# Editing an antibody Fv against a bacterial DUF302 domain-containing protein

The target is a DUF302 domain-containing protein from bacteria.

Target sequence: MLELSPRQMQVMERLIEAGFRPIAIPPYESALCMRKGECVAALAPVPNAGMKLLAPPSYLVDGNFSVKLKRGNGEIFVWKKRALAATPERVRELESFKKEIQEILESPPKQ

Starting Fv, with heavy (H:) and light (L:) chains each numbered sequentially: VH: QVQLVQSGAEVKKPGASVKVSCKAFGYTFTKYIIHWVRQAPGQGLEWVGWILLSKGTTNYAQKFQGRVTMTRDTSISTAYMELSRLRSDDTAVYYCARNYIYYQNFDIWGQGTMVTVSS VL: DIQMTQSPSSVSASVGDRVTIACRASESMSYILNWYQQRPGKAPQLLIYASDDRESGVPSRFSGSGSGTDFTLTINSLQPEDFATYYCQQVNLGPYTFGGGTKLEIK

A model of the two together, with the target as the first chain:
Amino acid sequence: MLELSPRQMQVMERLIEAGFRPIAIPPYESALCMRKGECVAALAPVPNAGMKLLAPPSYLVDGNFSVKLKRGNGEIFVWKKRALAATPERVRELESFKKEIQEILESPPKQ
Amino acid sequence: QVQLVQSGAEVKKPGASVKVSCKAFGYTFTKYIIHWVRQAPGQGLEWVGWILLSKGTTNYAQKFQGRVTMTRDTSISTAYMELSRLRSDDTAVYYCARNYIYYQNFDIWGQGTMVTVSS
Amino acid sequence: DIQMTQSPSSVSASVGDRVTIACRASESMSYILNWYQQRPGKAPQLLIYASDDRESGVPSRFSGSGSGTDFTLTINSLQPEDFATYYCQQVNLGPYTFGGGTKLEIK
């Protein structure tokens, strides 16, 4: 079992209170992934500190990490052979997710 | 040994309330979430809700919203579930189960508490 | 809500048989699905988490697989202690719903 430091525990508590939930998905099976809505981020504990992002947060495709790629005149989120259009609504959701998780990861310790 | 020990069986009348306790032994209580799951006689498992033990934050299944209250007392490593306005279809065994905050599995369960609602 | 449809609801089998239990999600989800064993009069016990990872102390004859909407639990070479009820559970999205259960009985 992974033992979290007090700071790492605090970050986890804030994430859970904000509606993020742990999820285990490839390629980050051995890391922490946090899901909220249709977005996900992979995190790792930082020794003697809180948590950090391992990669830019992503929009889920079939419940898995996707990559954003250009396709013709637009963009898509792709996982394996599955794709979703990166519509303005999906992009806004992802940007909101990024902002929220960044704020939680950067919040100072409670006194 | 790591375990969850629940309070004893309860017999209640319709309209009453019941409060079930779940005491943790052998691990750091506040690093976990406690889930409550019930099972009516001869039926399957039904998730009731969870409580984040360090903060007291709760999340309830919509079916129970307004009738269930989950609390805890960290000084005695005990979680509680109170269900009000009982009716006969609330008759079930109620389980608590722990979930380490980093994972999504229920690795240790209490022994269950039978709640019987009869007129 | 994600509904979990478990099949079959019961199975009669003999010691040494191979049994496969299926669980289908009402919508596509990640592979985070748990399997539990429940013996009569006892609390459920975690067998498999994250669809295919065995909990500590679980015999290798138990295996899980699946993703998307279709998940299975396979028991190779049944033992007398395996006659119990098995439940799947999704933990992707609250409420964390269970399948209806599969009762495994001795033939």

All structures and binding outcomes described here come from computed models of the complex, and none has been measured.

Variant 1. With the edit of H:isoleucine 101 to valine, in CDR-H3, the binder may well bind the target less avidly. H:Ile101 lies against target Met9, Met12, Glu13 and Ile16, a mostly hydrophobic helix face. Valine keeps the branched shape but is one carbon shorter, and the variant cannot be placed on the target with confidence. The full length of isoleucine is probably needed to fill this surface. The starting design remains the incumbent, the best design so far.

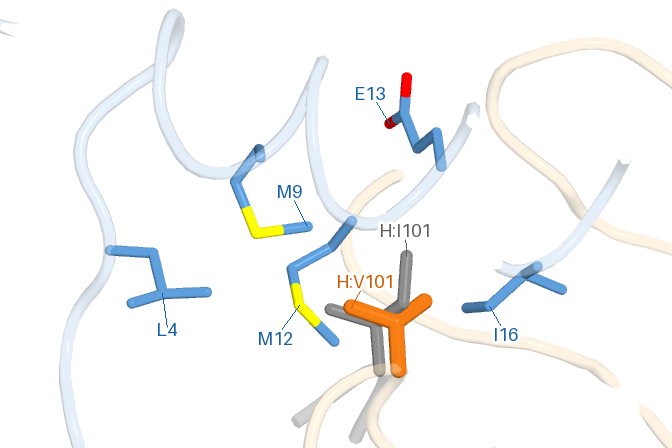
H:isoleucine 101 to valine beside target Met9, Met12, Glu13 and Ile16, with the old side chain in gray, the new one in orange and target residues in blue. Each close-up shows one of several predicted models, with close polar atoms joined by dashes; some don't hold up in repeat predictions, and the text doesn't count them.

Variant 2. Here H:tyrosine 32 to asparagine, in CDR-H1, sharply lowers predicted binding. H:Tyr32 only grazes target Met1, and the variant has no reliable binding geometry. So faint a contact does not explain the loss, although the ring may help support the neighboring loops. The edit is dropped.

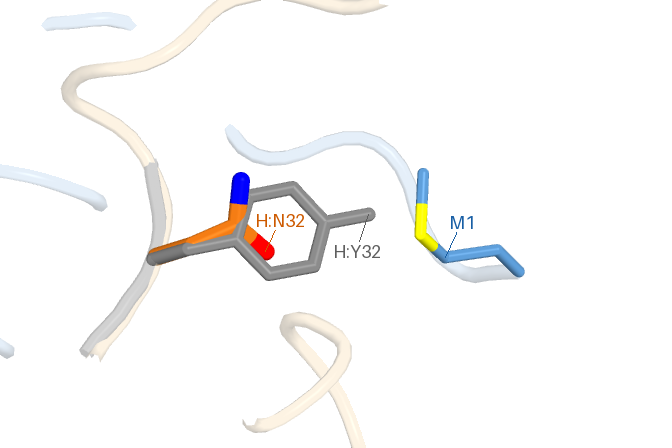
H:tyrosine 32 to asparagine near target Met1, with the variant laid onto the incumbent's pose.

Variant 3. Predicted binding after H:tyrosine 100 to phenylalanine, in CDR-H3, is far worse than that of the incumbent. H:Tyr100 rests on target Met1 and Leu2 and forms a hydrogen bond to the backbone of that leucine. Phenylalanine keeps the ring and lacks only the hydroxyl, yet the modelled complex becomes uncertain. This suggests that the hydroxyl helps secure the target's N-terminal segment, and tyrosine stays.

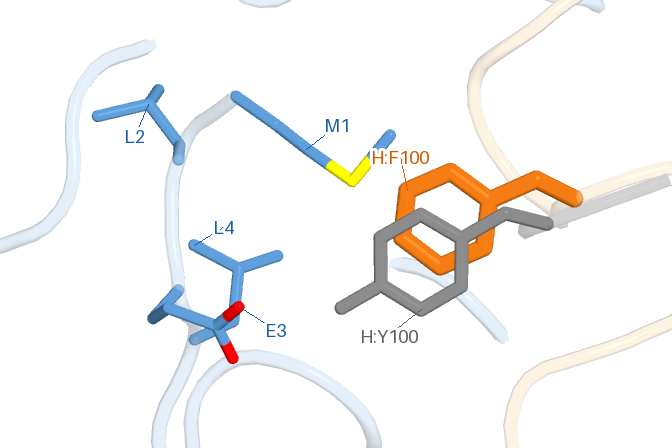
H:tyrosine 100 to phenylalanine with target Met1, Leu2, Glu3 and Leu4.

Variant 4. The edit of H:tyrosine 102 to isoleucine, in CDR-H3, is likely a setback for predicted binding. H:Tyr102 meets a hydrophobic patch formed by target Leu2, Leu4, Leu32 and Met51. Isoleucine is also hydrophobic but gives no dependable placement, so nonpolar character alone appears insufficient at this site. The incumbent is unchanged.

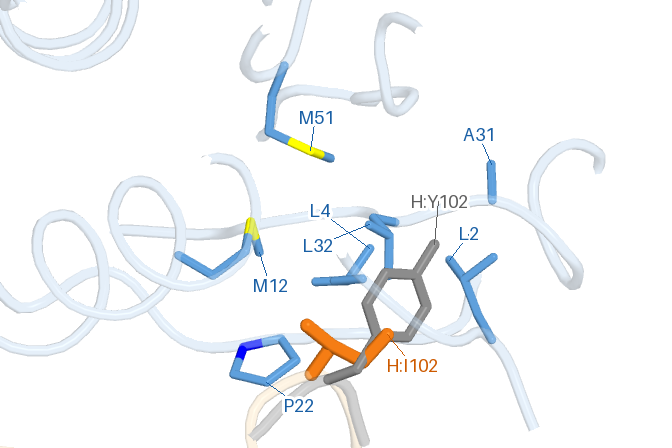
H:tyrosine 102 to isoleucine among target Leu2, Leu4, Met12, Leu32 and Met51.

Variant 5. With L:asparagine 92 to glutamate, in CDR-L3, the binder is expected to bind the target more avidly. L:Asn92 makes only marginal contact with target Ile23 and Arg35, whereas L:Glu92 lies along that arginine and forms a salt bridge with it. The gain plausibly comes from giving a positive charge on a target strand a negative partner. This variant becomes the incumbent.

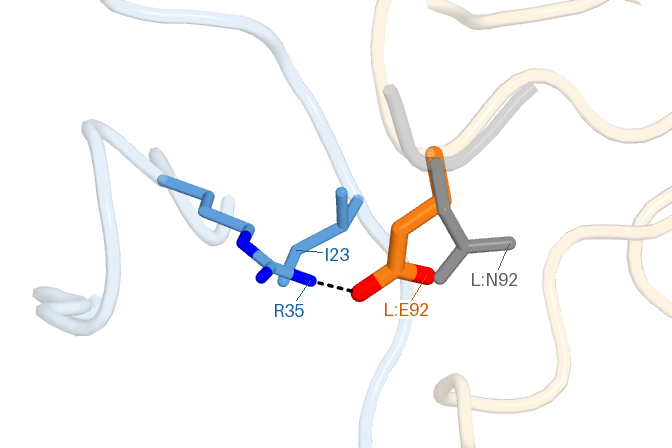
L:asparagine 92 to glutamate with target Ile23 and Arg35.

Variant 6. Here L:valine 91 to aspartate, in CDR-L3, greatly lowers computed binding. L:Val91 just brushes target Pro22, and the aspartate variant finds no convincing position on the target. One possible reason is that the carboxylate is partly buried without a compensating charge, unlike the paired acid next door at L:Glu92. Valine is kept.

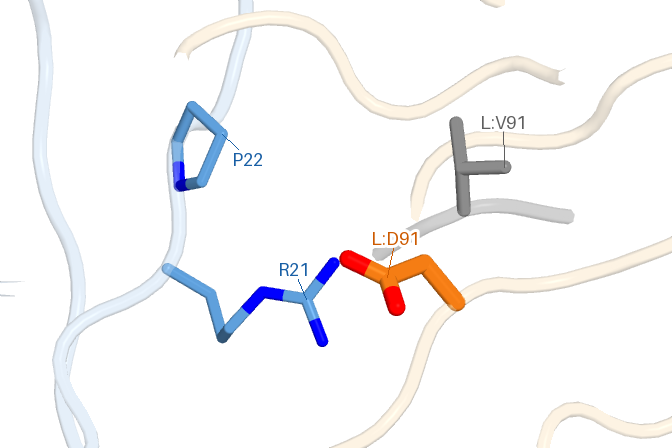
L:valine 91 to aspartate with target Arg21 and Pro22.

Variant 7. Modelled binding after H:glutamine 104 to threonine, in CDR-H3, falls far below that of the incumbent. H:Gln104 forms hydrogen bonds to target Arg21 and to the backbone of target Pro22, and it also leans on that proline. The variant's contacts cannot be assigned reliably, but threonine lacks the amide and is probably too short to serve both partners. The edit is not carried forward.

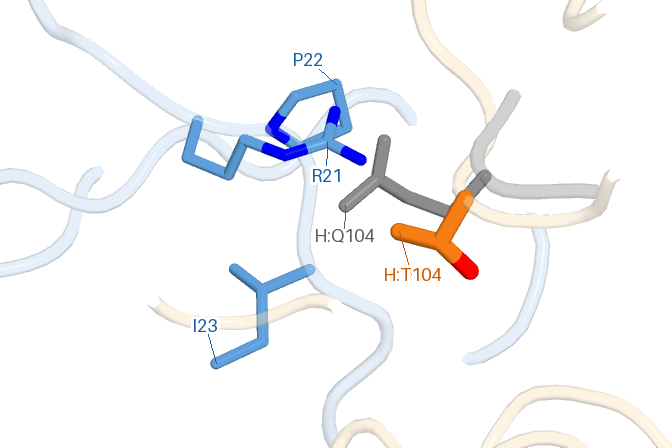
H:glutamine 104 to threonine with target Arg21, Pro22 and Ile23.

Variant 8. The edit of L:serine 30 to glycine, in CDR-L1, is predicted to be a major setback. L:Ser30 sits against target Ile25, in a loop, and with glycine the binding arrangement is no longer well defined. Removing the side chain takes away a small packing surface and may also make CDR-L1 more flexible. Serine stays.

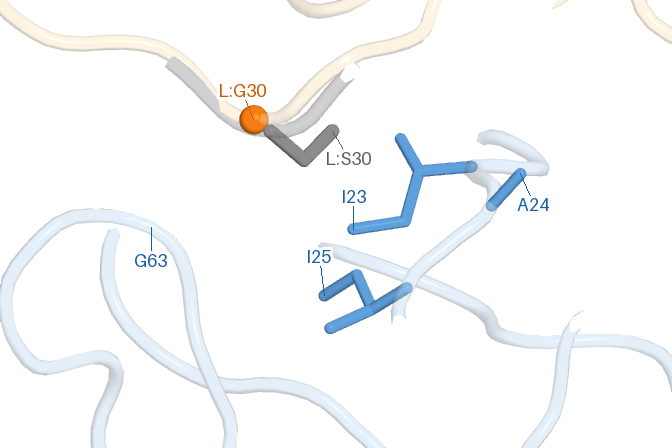
L:serine 30 to glycine near target Ile23, Ala24, Ile25 and Gly63, with the variant laid onto the incumbent's pose.

Variant 9. With H:tyrosine 32 to lysine, H:asparagine 99 to glutamate and L:isoleucine 32 to methionine together, the binder is expected to bind far less avidly. In the incumbent, H:Tyr32 lightly touches target Met1, H:Asn99 in CDR-H3 just reaches target Arg21, and L:Ile32 in CDR-L1 packs against target Ile23 and Ala24. No trustworthy complex emerges for the variant, and the loss cannot be assigned to one edit. An acid placed near an arginine is evidently not enough to carry this combination, and all three edits are dropped.

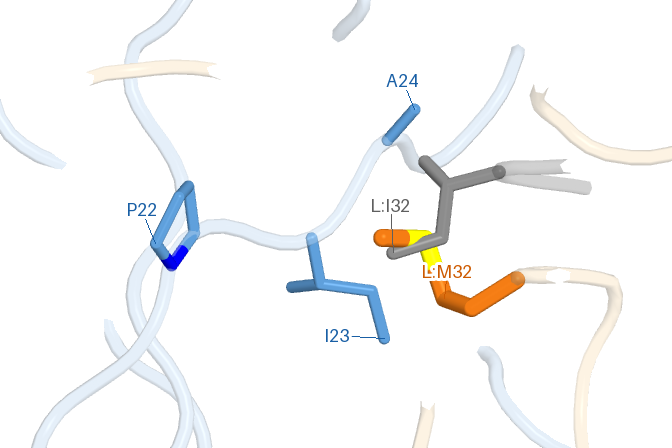
L:isoleucine 32 to methionine with target Pro22, Ile23 and Ala24.

Variant 10. Here H:isoleucine 33 to phenylalanine, in CDR-H1, strongly lowers predicted binding. H:Ile33 contacts target Ile16 on the helix, a pairing of two aliphatic side chains. The variant's placement is uncertain, but a larger, rigid ring may crowd a space that isoleucine already fills. The incumbent stands.

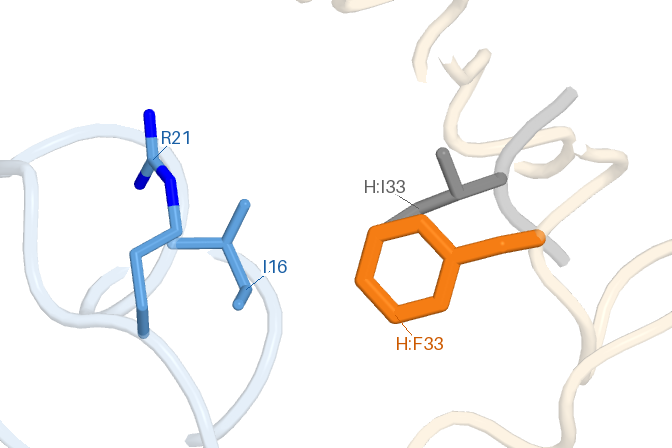
H:isoleucine 33 to phenylalanine with target Ile16 and Arg21.

Variant 11. Computed binding after H:isoleucine 101 to valine, H:tyrosine 102 to threonine and L:tyrosine 31 to glycine is far worse than that of the incumbent. H:Ile101 covers the target helix, H:Tyr102 meets the leucine-rich patch, and L:Tyr31 in CDR-L1 lies across target Ile25, Pro26 and Glu29. All three side chains shrink, and the model does not settle on a credible complex. The valine edit was unfavorable alone in variant 1, but this result does not separate the effects of the other two. The combination is discarded.

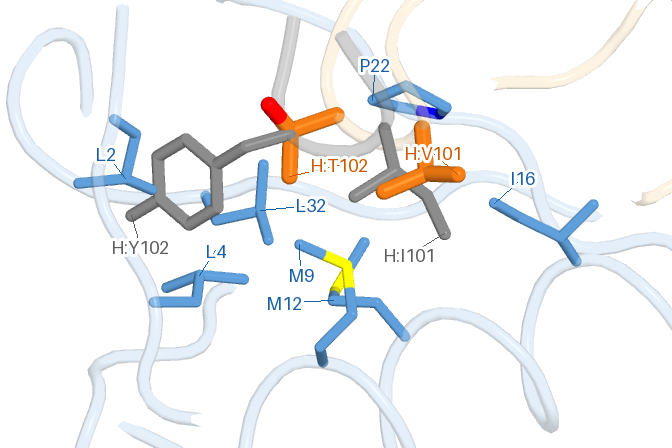
H:tyrosine 102 to threonine and H:isoleucine 101 to valine with target Leu2, Leu4, Met9, Met12, Ile16 and Leu32.

Variant 12. The combination of H:isoleucine 101 to valine, L:isoleucine 32 to threonine and L:tyrosine 96 to tryptophan is likely a large setback for modelled binding. Besides the helix contacts of H:Ile101 and the loop contacts of L:Ile32, it affects target Arg21, which L:Tyr96 in CDR-L3 holds by packing and a hydrogen bond. Tryptophan is bulkier and has no hydroxyl, so it could disturb that pairing. With no reliable structure and three simultaneous edits, the cause stays unresolved, and the incumbent is retained.

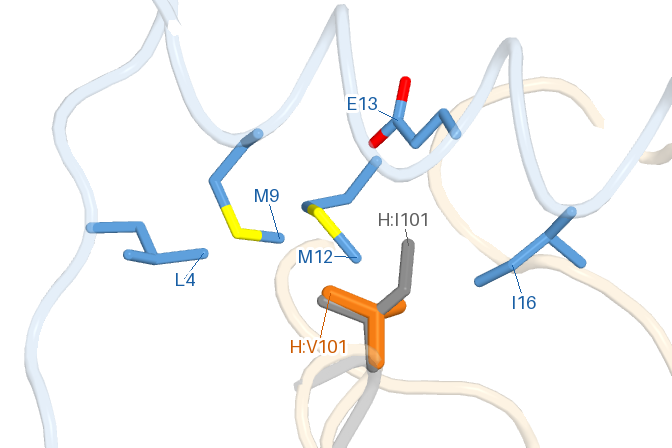
H:isoleucine 101 to valine with target Leu4, Met9, Met12, Glu13 and Ile16.

Variant 13. With H:tyrosine 102 to tryptophan, the binder is predicted to bind much less avidly. The tyrosine's contacts with target Leu2, Leu4, Leu32 and Met51 give way to a poorly determined complex. Tryptophan offers more hydrophobic surface, but its double ring may be too large for the patch. Together with variant 4, this suggests that fit matters more here than hydrophobicity. The edit is dropped.

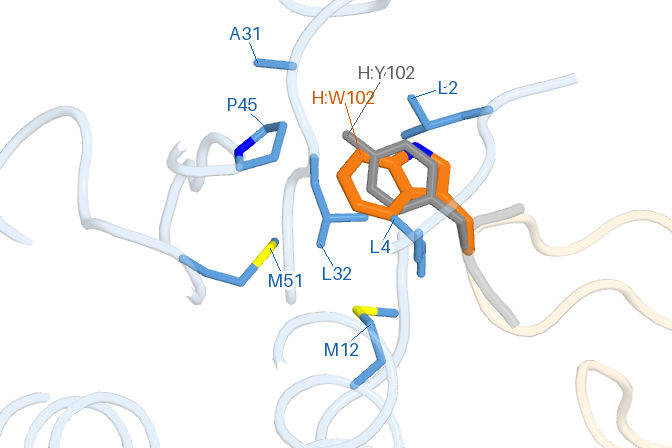
H:tyrosine 102 to tryptophan among target Leu2, Leu4, Met12, Leu32 and Met51.

Variant 14. Here H:tyrosine 100 to methionine steeply lowers expected binding. In the incumbent, H:Tyr100 packs against target Met1 and Leu2 and forms hydrogen bonds to the backbone of target Leu2 and Leu4. The methionine variant cannot be positioned with any certainty. Both methionine and phenylalanine lack a side-chain hydrogen-bond donor, which supports the inference that the hydroxyl matters. Tyrosine is again kept.

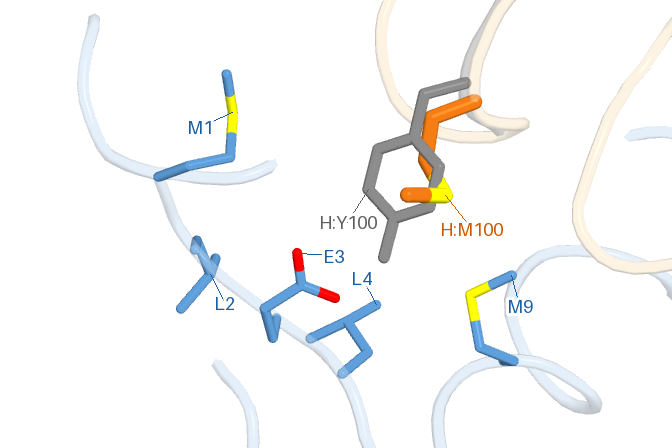
H:tyrosine 100 to methionine with target Met1, Leu2, Glu3, Leu4 and Met9.

Variant 15. Predicted binding after H:tyrosine 103 to threonine, L:isoleucine 32 to threonine and L:glutamate 92 to aspartate is far better than that of the incumbent. In CDR-H3, the hydrogen bond from H:Tyr103 to the backbone of target Leu2 is lost and H:Thr103 rests on target Met1, while neighboring H:Tyr102 gains a bond to the same leucine backbone. L:Thr32 keeps the packing against target Ile23 and replaces packing against target Ala24 with a hydrogen bond to its backbone. Threonine seems suited to this loop because it offers both a methyl group and a hydroxyl. L:Asp92 preserves the salt bridge to target Arg35 without the longer glutamate's packing. Elsewhere, L:Ser30 gains contact with target Ile23, and L:Tyr31 loses contact with target Ile25. No single edit can take the credit, particularly as L:Thr32 was also present in variant 12. All three edits enter the new incumbent.

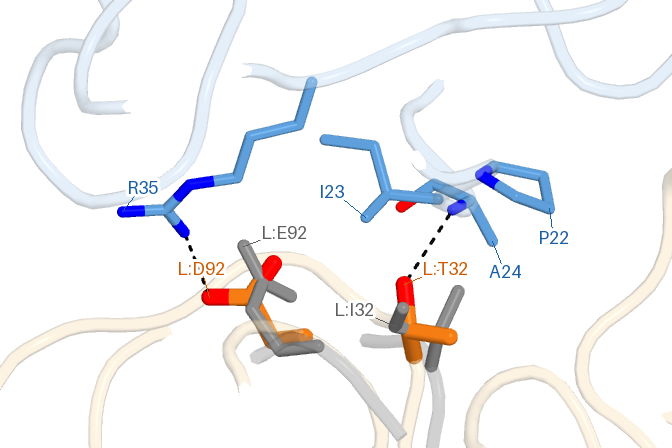
L:isoleucine 32 to threonine and L:glutamate 92 to aspartate with target Pro22, Ile23, Ala24 and Arg35.

Variant 16. The edit of H:leucine 52 to isoleucine, in CDR-H2, is likely a severe setback for computed binding. H:Leu52 lies against target Glu13 and Ile16 on the helix, and its isomer yields no secure binding geometry. The two residues are the same size, so the loss may reflect shape, as isoleucine branches closer to the backbone. Leucine stays.

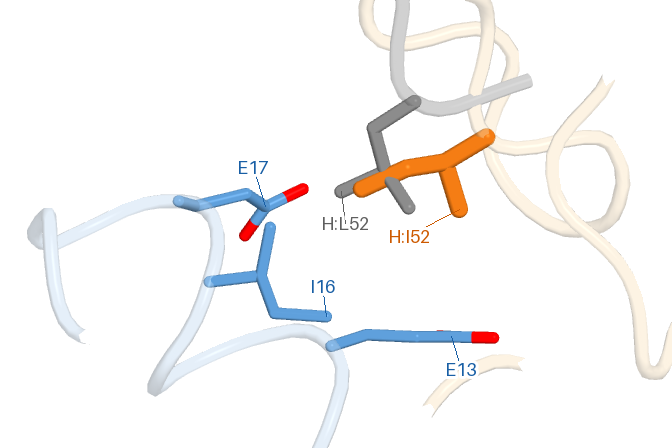
H:leucine 52 to isoleucine with target Glu13, Ile16 and Glu17.

Variant 17. With H:tyrosine 102 to threonine, the binder may well bind more avidly, according to the prediction. H:Thr102 keeps the contacts with target Leu4 and Leu32 and adds target Met12, while giving up target Met1 and Leu2, including the backbone hydrogen bond. In CDR-L1, L:Ser28 gains a hydrogen bond to target Asp62. A compact side chain may let the Fv seat differently, in a way that the larger isoleucine and tryptophan do not. Those residues were tried before the edits of variant 15, however, as was threonine in the unfavorable combination of variant 11, so the benefit may depend on its neighbors. The edit is kept.

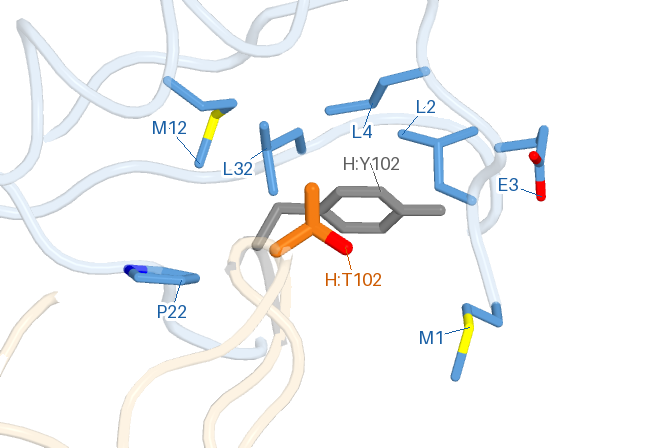
H:tyrosine 102 to threonine with target Met1, Leu2, Leu4, Met12 and Leu32.

Variant 17 is the best design overall, with a confidently modelled interface and far better predicted binding than the starting Fv. It differs from the start at H:Thr102, H:Thr103, L:Thr32 and L:Asp92.

Final sequence: VH: QVQLVQSGAEVKKPGASVKVSCKAFGYTFTKYIIHWVRQAPGQGLEWVGWILLSKGTTNYAQKFQGRVTMTRDTSISTAYMELSRLRSDDTAVYYCARNYITTQNFDIWGQGTMVTVSS VL: DIQMTQSPSSVSASVGDRVTIACRASESMSYTLNWYQQRPGKAPQLLIYASDDRESGVPSRFSGSGSGTDFTLTINSLQPEDFATYYCQQVDLGPYTFGGGTKLEIK

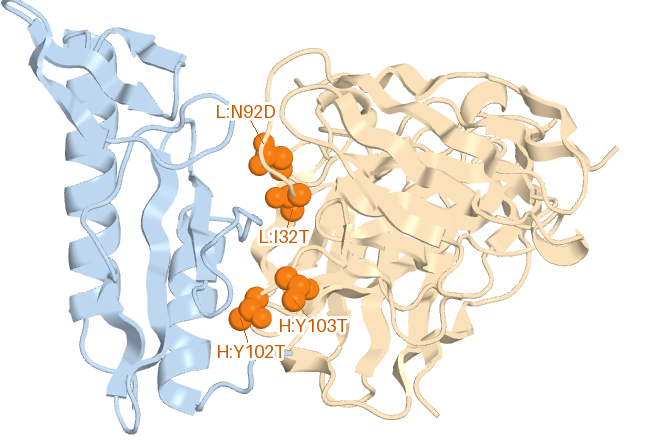
The whole final complex, with the target in pale blue, the binder in pale orange and the side chains that differ from the start as orange spheres.

The predictions favor a heavy chain that closely matches the target helix with aliphatic side chains: H:Ile101 across target Met9, Met12, Glu13 and Ile16, with H:Ile33 and H:Leu52 also meeting target Ile16. H:Trp50 adds packing there, and H:Ser54 and H:Thr57 form hydrogen bonds to target Glu13 and Glu17 respectively, although these three were not varied. At the target's N-terminus, the models favor H:Tyr100 for its backbone hydrogen bond. In the final context they also favor a compact H:Thr102 against target Leu4, Met12 and Leu32, alongside H:Thr103.

Around the target's loop and strand, the predictions favor specific polar partners: H:Gln104 and L:Tyr96 for target Arg21, and an acid, L:Glu92 or L:Asp92, for target Arg35. L:Ser30, L:Tyr31 and L:Thr32 follow the target loop from Ile23 to Pro26, though L:Thr32 and H:Thr103 are supported only as part of a combination. The predictions argue against larger rings in place of H:Ile33 or H:Tyr102, shortening H:Ile101 or H:Gln104, moving the branch of H:Leu52 and removing the hydroxyl of H:Tyr100. They also disfavor glycine for L:Ser30, aspartate for L:Val91 and asparagine for H:Tyr32, so a residue that makes little contact with the target is not necessarily free to change.